Researcher: An isoleucine on a strand of the target meets both CDR2 and CDR3 of this nanobody. The target is ribonuclease P protein component 1 from the TACK group of archaea, possibly just one domain of it.

Target sequence: MIKTFVSTIGSRMKIIWSPNKSQIGIEGVIIDDTKNTLVIMDDKGAIYRIGKKGCLFEIKIGNKILKVSGDDLLGDYVRRLEKI

Starting nanobody: QVQLVESGGGLVQAGDSLRLSCAASGRTSSLKAMAWFRQAPGKEREFVAAIYLKFGITYYADSVRGRFTISKDNAKNTVNLRMNSLKSEDTAIYYCAAAVRFPFGGGFSVENVDYWGQGTQVTVSS

The predicted pose of the binder on its target:
Amino acid sequence: MIKTFVSTIGSRMKIIWSPNKSQIGIEGVIIDDTKNTLVIMDDKGAIYRIGKKGCLFEIKIGNKILKVSGDDLLGDYVRRLEKI
Amino acid sequence: QVQLVESGGGLVQAGDSLRLSCAASGRTSSLKAMAWFRQAPGKEREFVAAIYLKFGITYYADSVRGRFTISKDNAKNTVNLRMNSLKSEDTAIYYCAAAVRFPFGGGFSVENVDYWGQGTQVTVSS
């Protein structure tokens, strides 16, 4: 059985829900993926640090748009990749 | 305590290509990003391109998007700027820049840069 890894780095993302209401609707490319956060960059080059816990994201992987819980992305990118 | 040394500048004709390189030395493991800025005579230093080093994600100023490519090589201590389809408006001193933090907020600007190179002249004649 091959698990599908959610490839975050380089993917476009939109925040659908967040405990921090000011973050809802922020959209950009994921440039870092740490234990508890995603770092994203919007079209204007602005950079945001987004906490994962309690958030709901849309993430574009290839031609698909996935709804992904931030809780399911806890752990940094490399550690999650090693678990596949 | 990072030193940046640019190379590859020169005089070229409009439509030509040129490749700039920036070698970083010292405490390079602290770097989050490297970038190119440029300054034409009588103008402010302006952002050209950046690369976020951990995963190689890039960003370009509108004026160069599609013509310039920033990349890092496997050693992760050298960043290149390939400049295609050069125009006279690209004439400037090109500066390598490096930052130890993500430029949260408004993105990459002169105020976010922690280390500068000495600059290399690029002149594009018609």

How do they fit together?

Modeller: That is the target's Ile47, with both chains numbered sequentially, not by an antibody scheme. It lies in a hydrophobic patch with Ile31, Val39 and Met41, bordered by Asp32. The binder contacts this site through Tyr52, Lys54, Phe55, Ile57 and Tyr59 in CDR2, and Phe102 through Gly105 in CDR3. All structures and binding outcomes here are computed, and none has been measured. Each variant is built on and compared with the reference, the best design so far.

Researcher: Does Y59F/G107A damage the interface?

Modeller: Yes, predicted binding suffers greatly. The binder's Tyr59 lies against the target's Met41, Lys44 and Gly45, hydrogen-bonding to the backbone of the last two. Phenylalanine lacks the hydroxyl and keeps only the packing with Met41 and Gly45. Ala107 adds a methyl where glycine skims the target. Either substitution could be responsible.

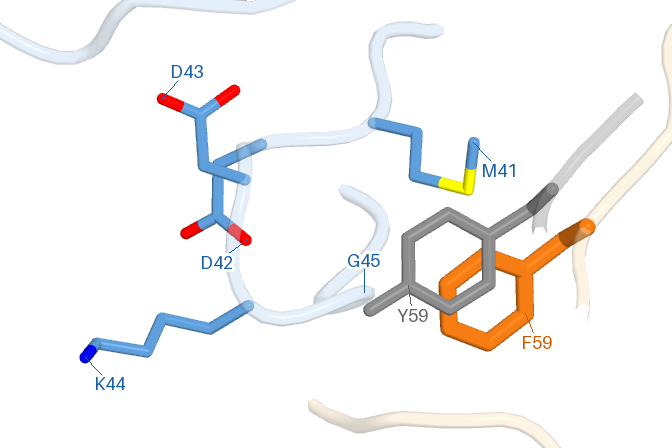
Y59F beside the target's Met41, Lys44 and Gly45, with the old side chain gray, the new one orange and target residues blue. The close-ups each come from a single predicted structure, whose polar contacts are dashed; the text follows the consensus of the predictions, so the two can differ.

Researcher: How does G107Q alter the interaction?

Modeller: The predicted interaction is greatly diminished. The binder's Gly107 only brushes the target's Gly45, Ala46 and Ile47, yet with glutamine there no reliable binding arrangement emerges. Perhaps CDR3 needs glycine's flexibility here, or has no room for a side chain.

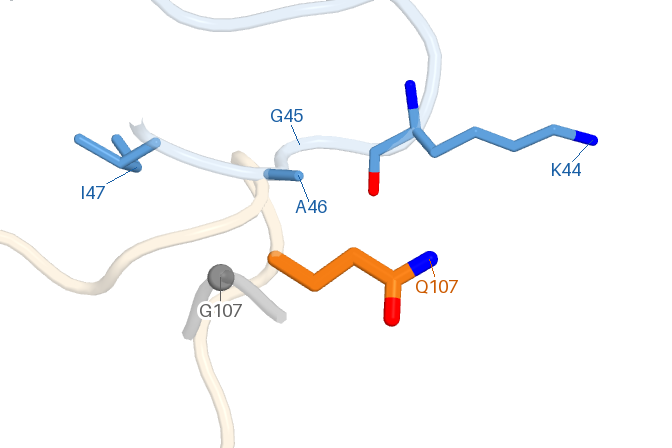
G107Q overlaid on the reference pose, near the target's Gly45, Ala46 and Ile47.

Researcher: Which way does Y52E/T58L shift affinity?

Modeller: Downward; predicted affinity drops sharply. The binder's Tyr52 covers the target's Ile31, Met41 and Ile47, while Thr58 grazes Met41. The variant cannot be placed with confidence. A carboxylate on that hydrophobic patch is a plausible cause, though the leucine may contribute.

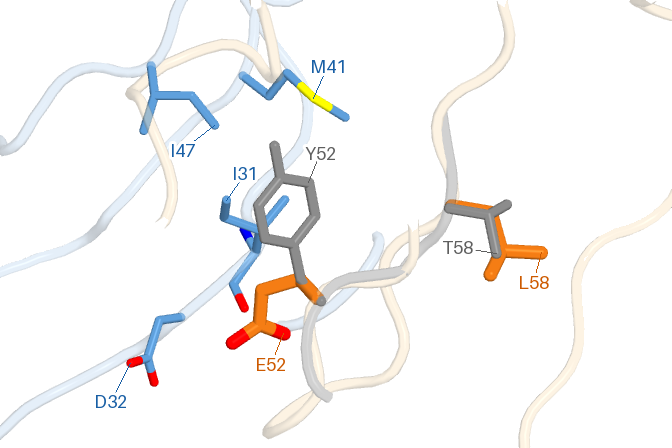
Y52E/T58L overlaid on the reference pose, with the target's Ile31, Met41 and Ile47.

Researcher: Is F104G/G105S harmful to binding?

Modeller: Yes, binding is expected to be far weaker. The binder's Phe104 spreads across the target's Val39, Ile47, Tyr48 and Arg49, and Gly105 forms a backbone-to-backbone hydrogen bond with Ile47. In the variant, both Gly104 and Ser105 bond to that backbone, but the ring's packing is gone. Backbone bonding alone apparently cannot sustain this part of the interface.

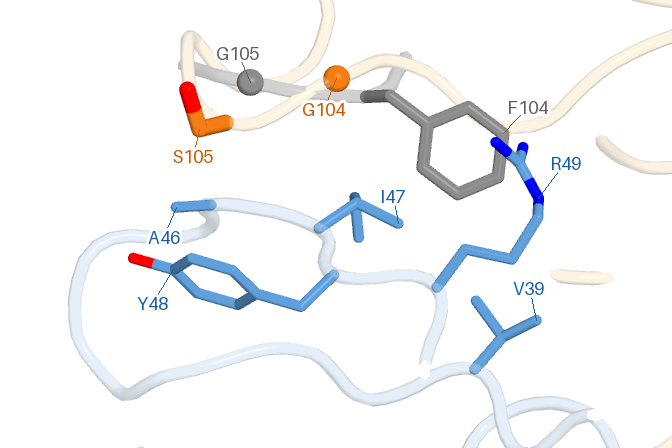
F104G/G105S beside the target's Val39, Ile47, Tyr48 and Arg49.

Researcher: What does I57W/F104Y do to the interaction?

Modeller: It greatly diminishes it in the prediction. The binder's Ile57 rests on the target's Ile31, and tryptophan is much bulkier. Tyrosine adds a hydroxyl to the ring that covers Val39 and Ile47. Either might crowd the interface, but the variant's position is too uncertain to tell.

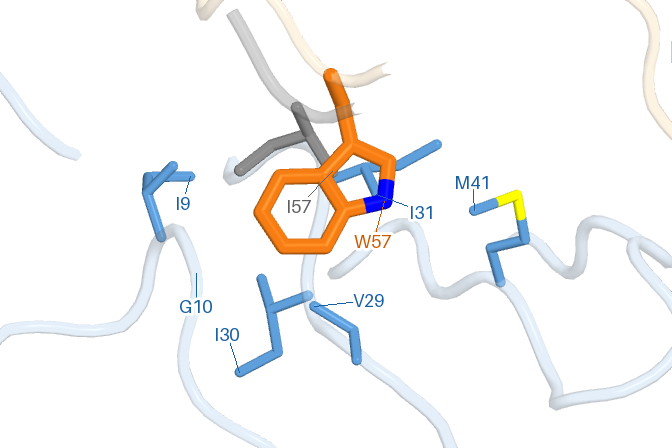
I57W near the target's Ile9, Val29 and Ile31.

Researcher: Where does G105A send affinity?

Modeller: Steeply downward, as modelled. Adding just a methyl to the binder residue that bonds with the backbone of the target's Ile47 leaves no dependable pose. I infer that the close approach, or the loop shape behind it, favors glycine.

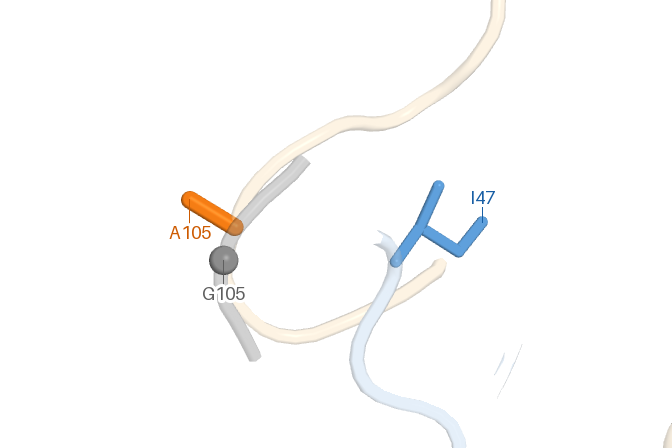
G105A beside the target's Ile47.

Researcher: Does G105E hurt the interface?

Modeller: Yes, predicted binding suffers badly. The binder again has no convincing placement, so the bond to the target's Ile47 cannot be confirmed. Since neutral alanine fares similarly, losing glycine may matter more than gaining a charge.

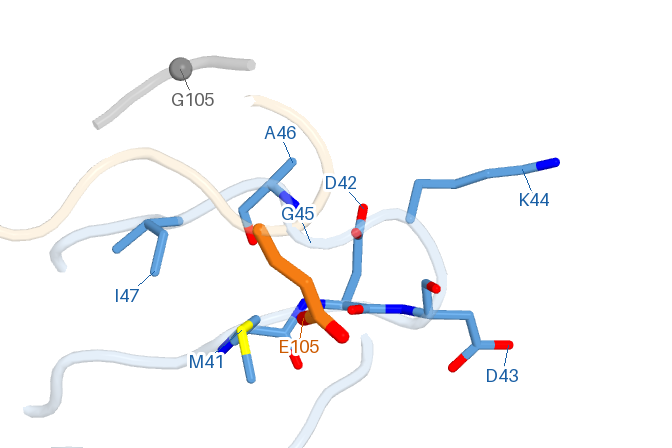
G105E overlaid on the reference pose, near the target's Gly45, Ala46 and Ile47.

Researcher: How does Y52F/G106K change the interaction?

Modeller: The predicted interaction is enhanced, and this variant becomes the reference. The binder's Phe52 covers the target's Ile31, Met41 and Ile47 just as tyrosine does. Lys106 lightly touches Gly45 and Ala46, without glycine's slight contact with Lys44. Dropping a hydroxyl may suit the hydrophobic patch, but the contacts do not explain the gain or show which substitution supplies it.

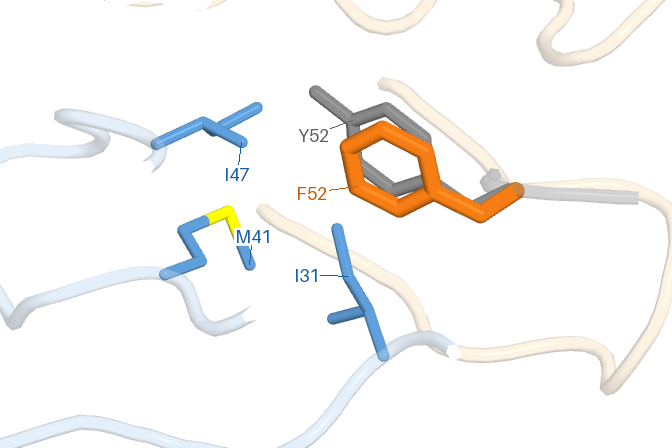
Y52F against the target's Ile31, Met41 and Ile47.

Researcher: In which direction does Y59T/P103F move affinity?

Modeller: Downward; computed affinity falls a long way. In the new reference, the binder's Tyr59 hydrogen-bonds to the target's backbone at Asp43, Lys44 and Gly45, whereas the shorter threonine only contacts Met41. Pro103 rests on Ile47, but phenylalanine finds no lasting contact. CDR2 and CDR3 both lose something, so the cause is unresolved.

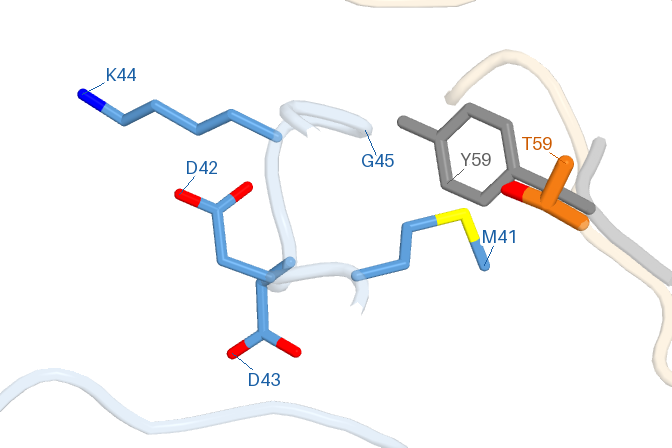
Y59T beside the target's Met41, Asp43, Lys44 and Gly45.

Researcher: Does binding suffer with F55L/F102Y?

Modeller: Yes, it is predicted to weaken. The binder's Phe55 lies against the target's Ile9, Asp32 and Tyr77, while leucine shifts to Ile9, Ile30 and Ile31. Tyr102 keeps phenylalanine's packing on Ile31, Asp32 and Val39 and adds a hydrogen bond to Asp32. The binder's Lys54 also gains packing with Asp32, and its Ile57 with Val29. These additions may fail to offset losing Tyr77.

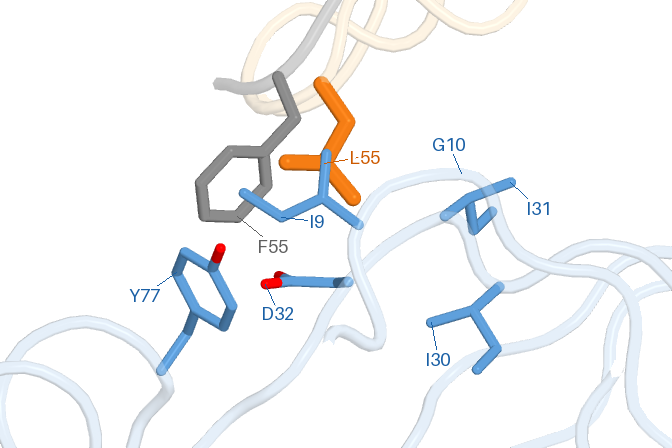
F55L among the target's Ile9, Ile30, Ile31, Asp32 and Tyr77.

Researcher: What is the effect of P103R/G105F on the interaction?

Modeller: The modelled interaction is much diminished. The binder's Arg103 loses proline's steady contact with the target's Ile47, and Phe105 leans on Ile47 without glycine's backbone bond. The binder's Phe108 reaches Gly45, but its Phe104 leaves Val39 and its Tyr59 loses the bond to Lys44. This suggests a disturbance extending beyond the substituted positions.

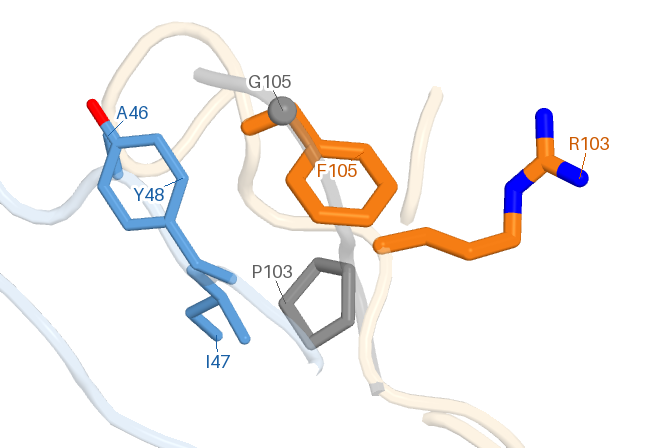
P103R/G105F near the target's Ala46, Ile47 and Tyr48.

Researcher: Which way does affinity go with Y59S/F102V?

Modeller: Neither way; predicted affinity is about unchanged, and the reference stays. The binder's Ser59 touches only the target's Met41, losing tyrosine's backbone bonds. Val102 contacts Ile47 instead of Ile31, Asp32 and Val39, while the binder's Lys54 gains packing with Asp32. The contacts do not readily explain this tolerance, but neither aromatic residue appears indispensable when both change together.

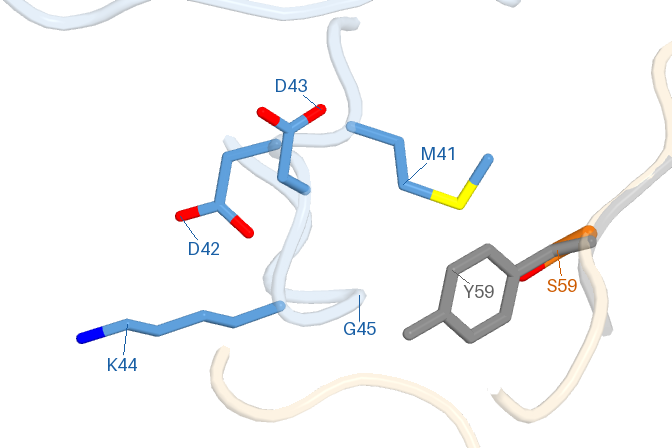
Y59S beside the target's Met41, Asp43, Lys44 and Gly45.

Researcher: Does P103L damage the interface?

Modeller: Yes, predicted binding suffers severely. Though hydrophobic, leucine fails to keep proline's hold on the target's Ile47. The binder's Phe102 trades Asp32 for Ile47 and its Phe104 loses Val39, while its Lys54 gains packing with Asp32. Proline's rigid backbone probably positions the flanking rings, which also fits the phenylalanine and arginine variants here.

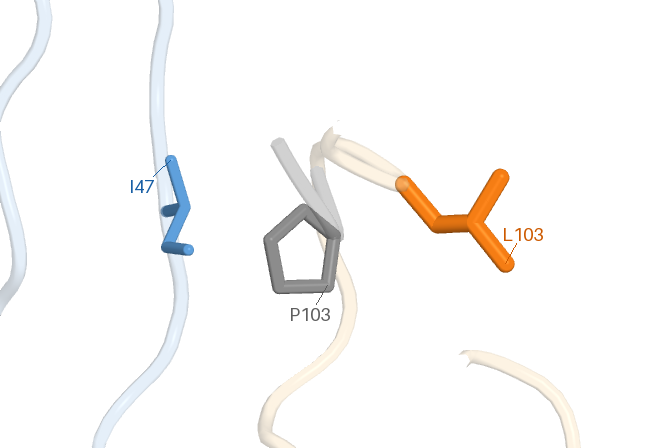
P103L beside the target's Ile47.

Researcher: How does K106G/G107D alter the interaction?

Modeller: It is expected to be greatly diminished. Both binder positions skim the target's Gly45 and Ala46 in the reference, and the variant has no trustworthy pose. The starting design has a defined interface with Gly106, so aspartate is the likelier cause, consistent with the other replacements of Gly107.

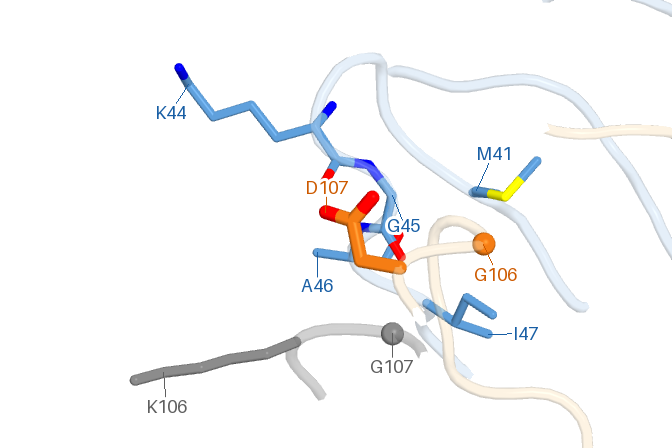
K106G/G107D overlaid on the reference pose, near the target's Gly45, Ala46 and Ile47.

Researcher: Which way does F55M shift affinity?

Modeller: Downward, by a large predicted margin. Methionine keeps the target's Ile9 but loses Asp32 and Tyr77, although the binder's Lys54 picks up Ile9 too. A flexible hydrophobic chain seems unable to span this surface as the flat ring does.

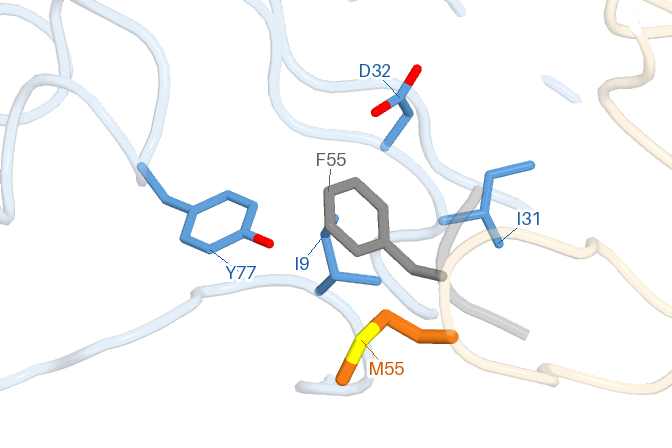
F55M with the target's Ile9, Asp32 and Tyr77.

Researcher: Does F55L/F104N impair binding?

Modeller: Yes, heavily, according to the prediction. The binder's Leu55 contacts the target's Ile9, Ile30, Ile31 and Asp32, but misses Tyr77. Asn104 touches Arg49 and bonds to its backbone, abandoning Val39, Ile47 and Tyr48. Elsewhere in the binder, Lys54 gains packing with Asp32 and a bond to Asp33's backbone, Phe102 reaches Ile47, and Tyr59 loses its bond to Gly45. The new contacts seem poor compensation for both rings.

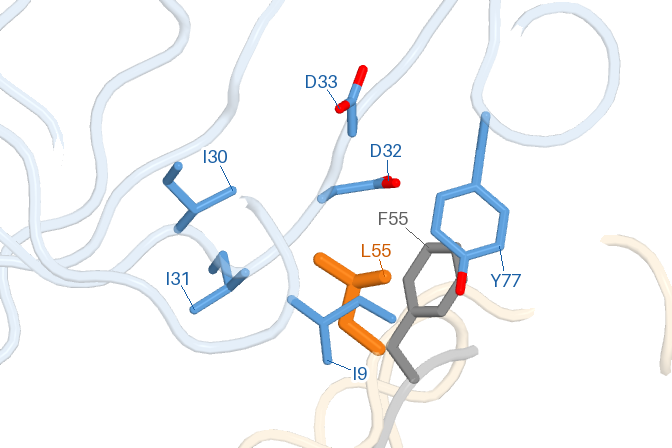
F55L near the target's Ile9, Ile30, Ile31, Asp32 and Tyr77.

Researcher: What happens to the interaction with F104D/K106G?

Modeller: The predicted interaction is diminished. The binder's Asp104 only grazes the target's Ile47, Tyr48 and Arg49, forming no salt bridge with that arginine. Gly106 gains a backbone bond to Ile47, which may soften the loss of ring packing, though the effects cannot be separated.

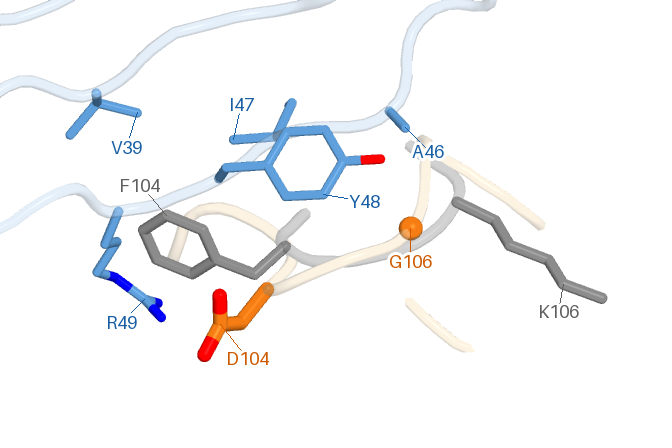
F104D/K106G beside the target's Val39, Ile47, Tyr48 and Arg49.

Researcher: In which direction does K54R move affinity?

Modeller: Upward; predicted affinity rises, and this variant becomes the reference. The binder's Lys54 forms a salt bridge with the target's Asp32. Arginine keeps it and also pairs with Asp76 in a nearby loop. Its longer reach and broad guanidinium group probably let it engage both carboxylates.

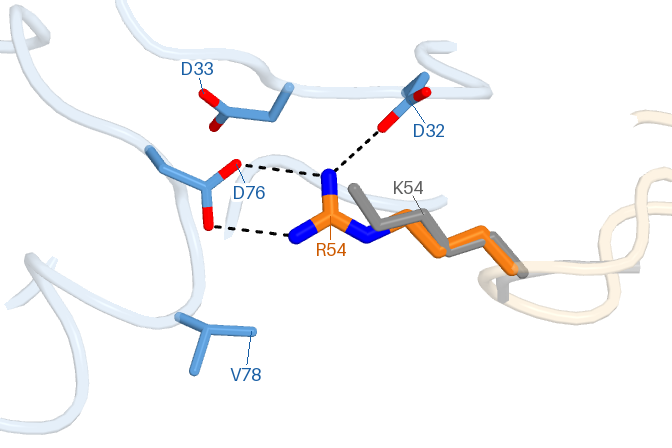
K54R with the target's Asp32 and Asp76.

Researcher: Does F55G damage the interface?

Modeller: Yes, predicted binding suffers. Glycine scarcely reaches the target's Ile9 and loses Asp32 and Tyr77. The binder's Arg54 contacts Ile9 but gives up Asp76, while its Ile57 trades Ile9 for Gly10 and Val29. The ring may therefore help position its neighbors as well as covering the target.

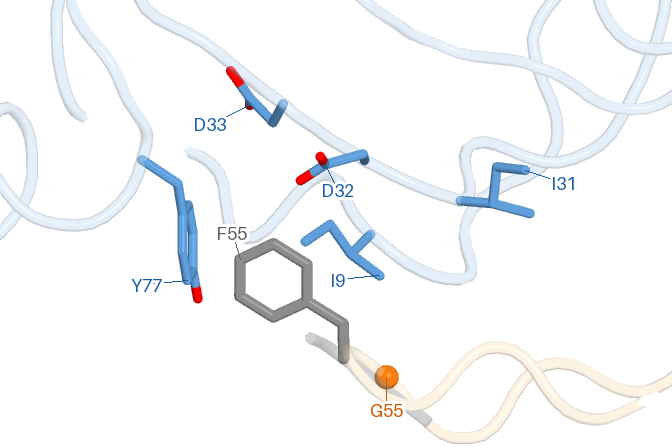
F55G near the target's Ile9, Asp32 and Tyr77.

Researcher: Which design comes out best overall?

Modeller: The one carrying Y52F/K54R/G106K, which has a confidently modelled interface and far better predicted binding than the start.

Final nanobody: QVQLVESGGGLVQAGDSLRLSCAASGRTSSLKAMAWFRQAPGKEREFVAAIFLRFGITYYADSVRGRFTISKDNAKNTVNLRMNSLKSEDTAIYYCAAAVRFPFGKGFSVENVDYWGQGTQVTVSS

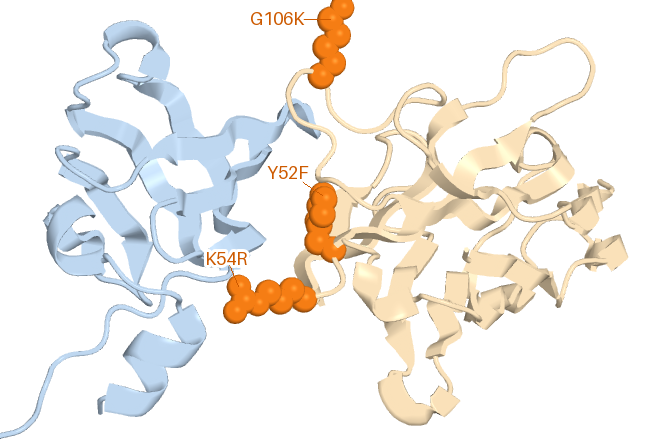
The final complex, with the target pale blue, the binder pale orange and the side chains that differ from the start as orange spheres.

Researcher: What does this target want from a binder?

Modeller: The predictions favor hydrophobic cover for its strands and positive charge beside its aspartates. In the binder's CDR2, that means Phe52 over the target's Ile31, Met41 and Ile47, Arg54 bridging Asp32 and Asp76, and Phe55 spanning Ile9 to Tyr77. Ile57 adds packing with Ile9 and Ile31.

In CDR3, they favor rigid Pro103 against the target's Ile47, Phe104 across Val39, Ile47, Tyr48 and Arg49, and Gly105 bonding to Ile47's backbone. The binder's Tyr59 and Phe102 make good contacts but can be exchanged together for serine and valine. Lys106 is carried along with Phe52, its own contribution unknown.

The predictions argue against side chains at binder positions 105 and 107, replacing Pro103, and removing the ring at 55. Small or polar residues at 104 and a charge at 52 also look unfavorable, though those appear only alongside other substitutions.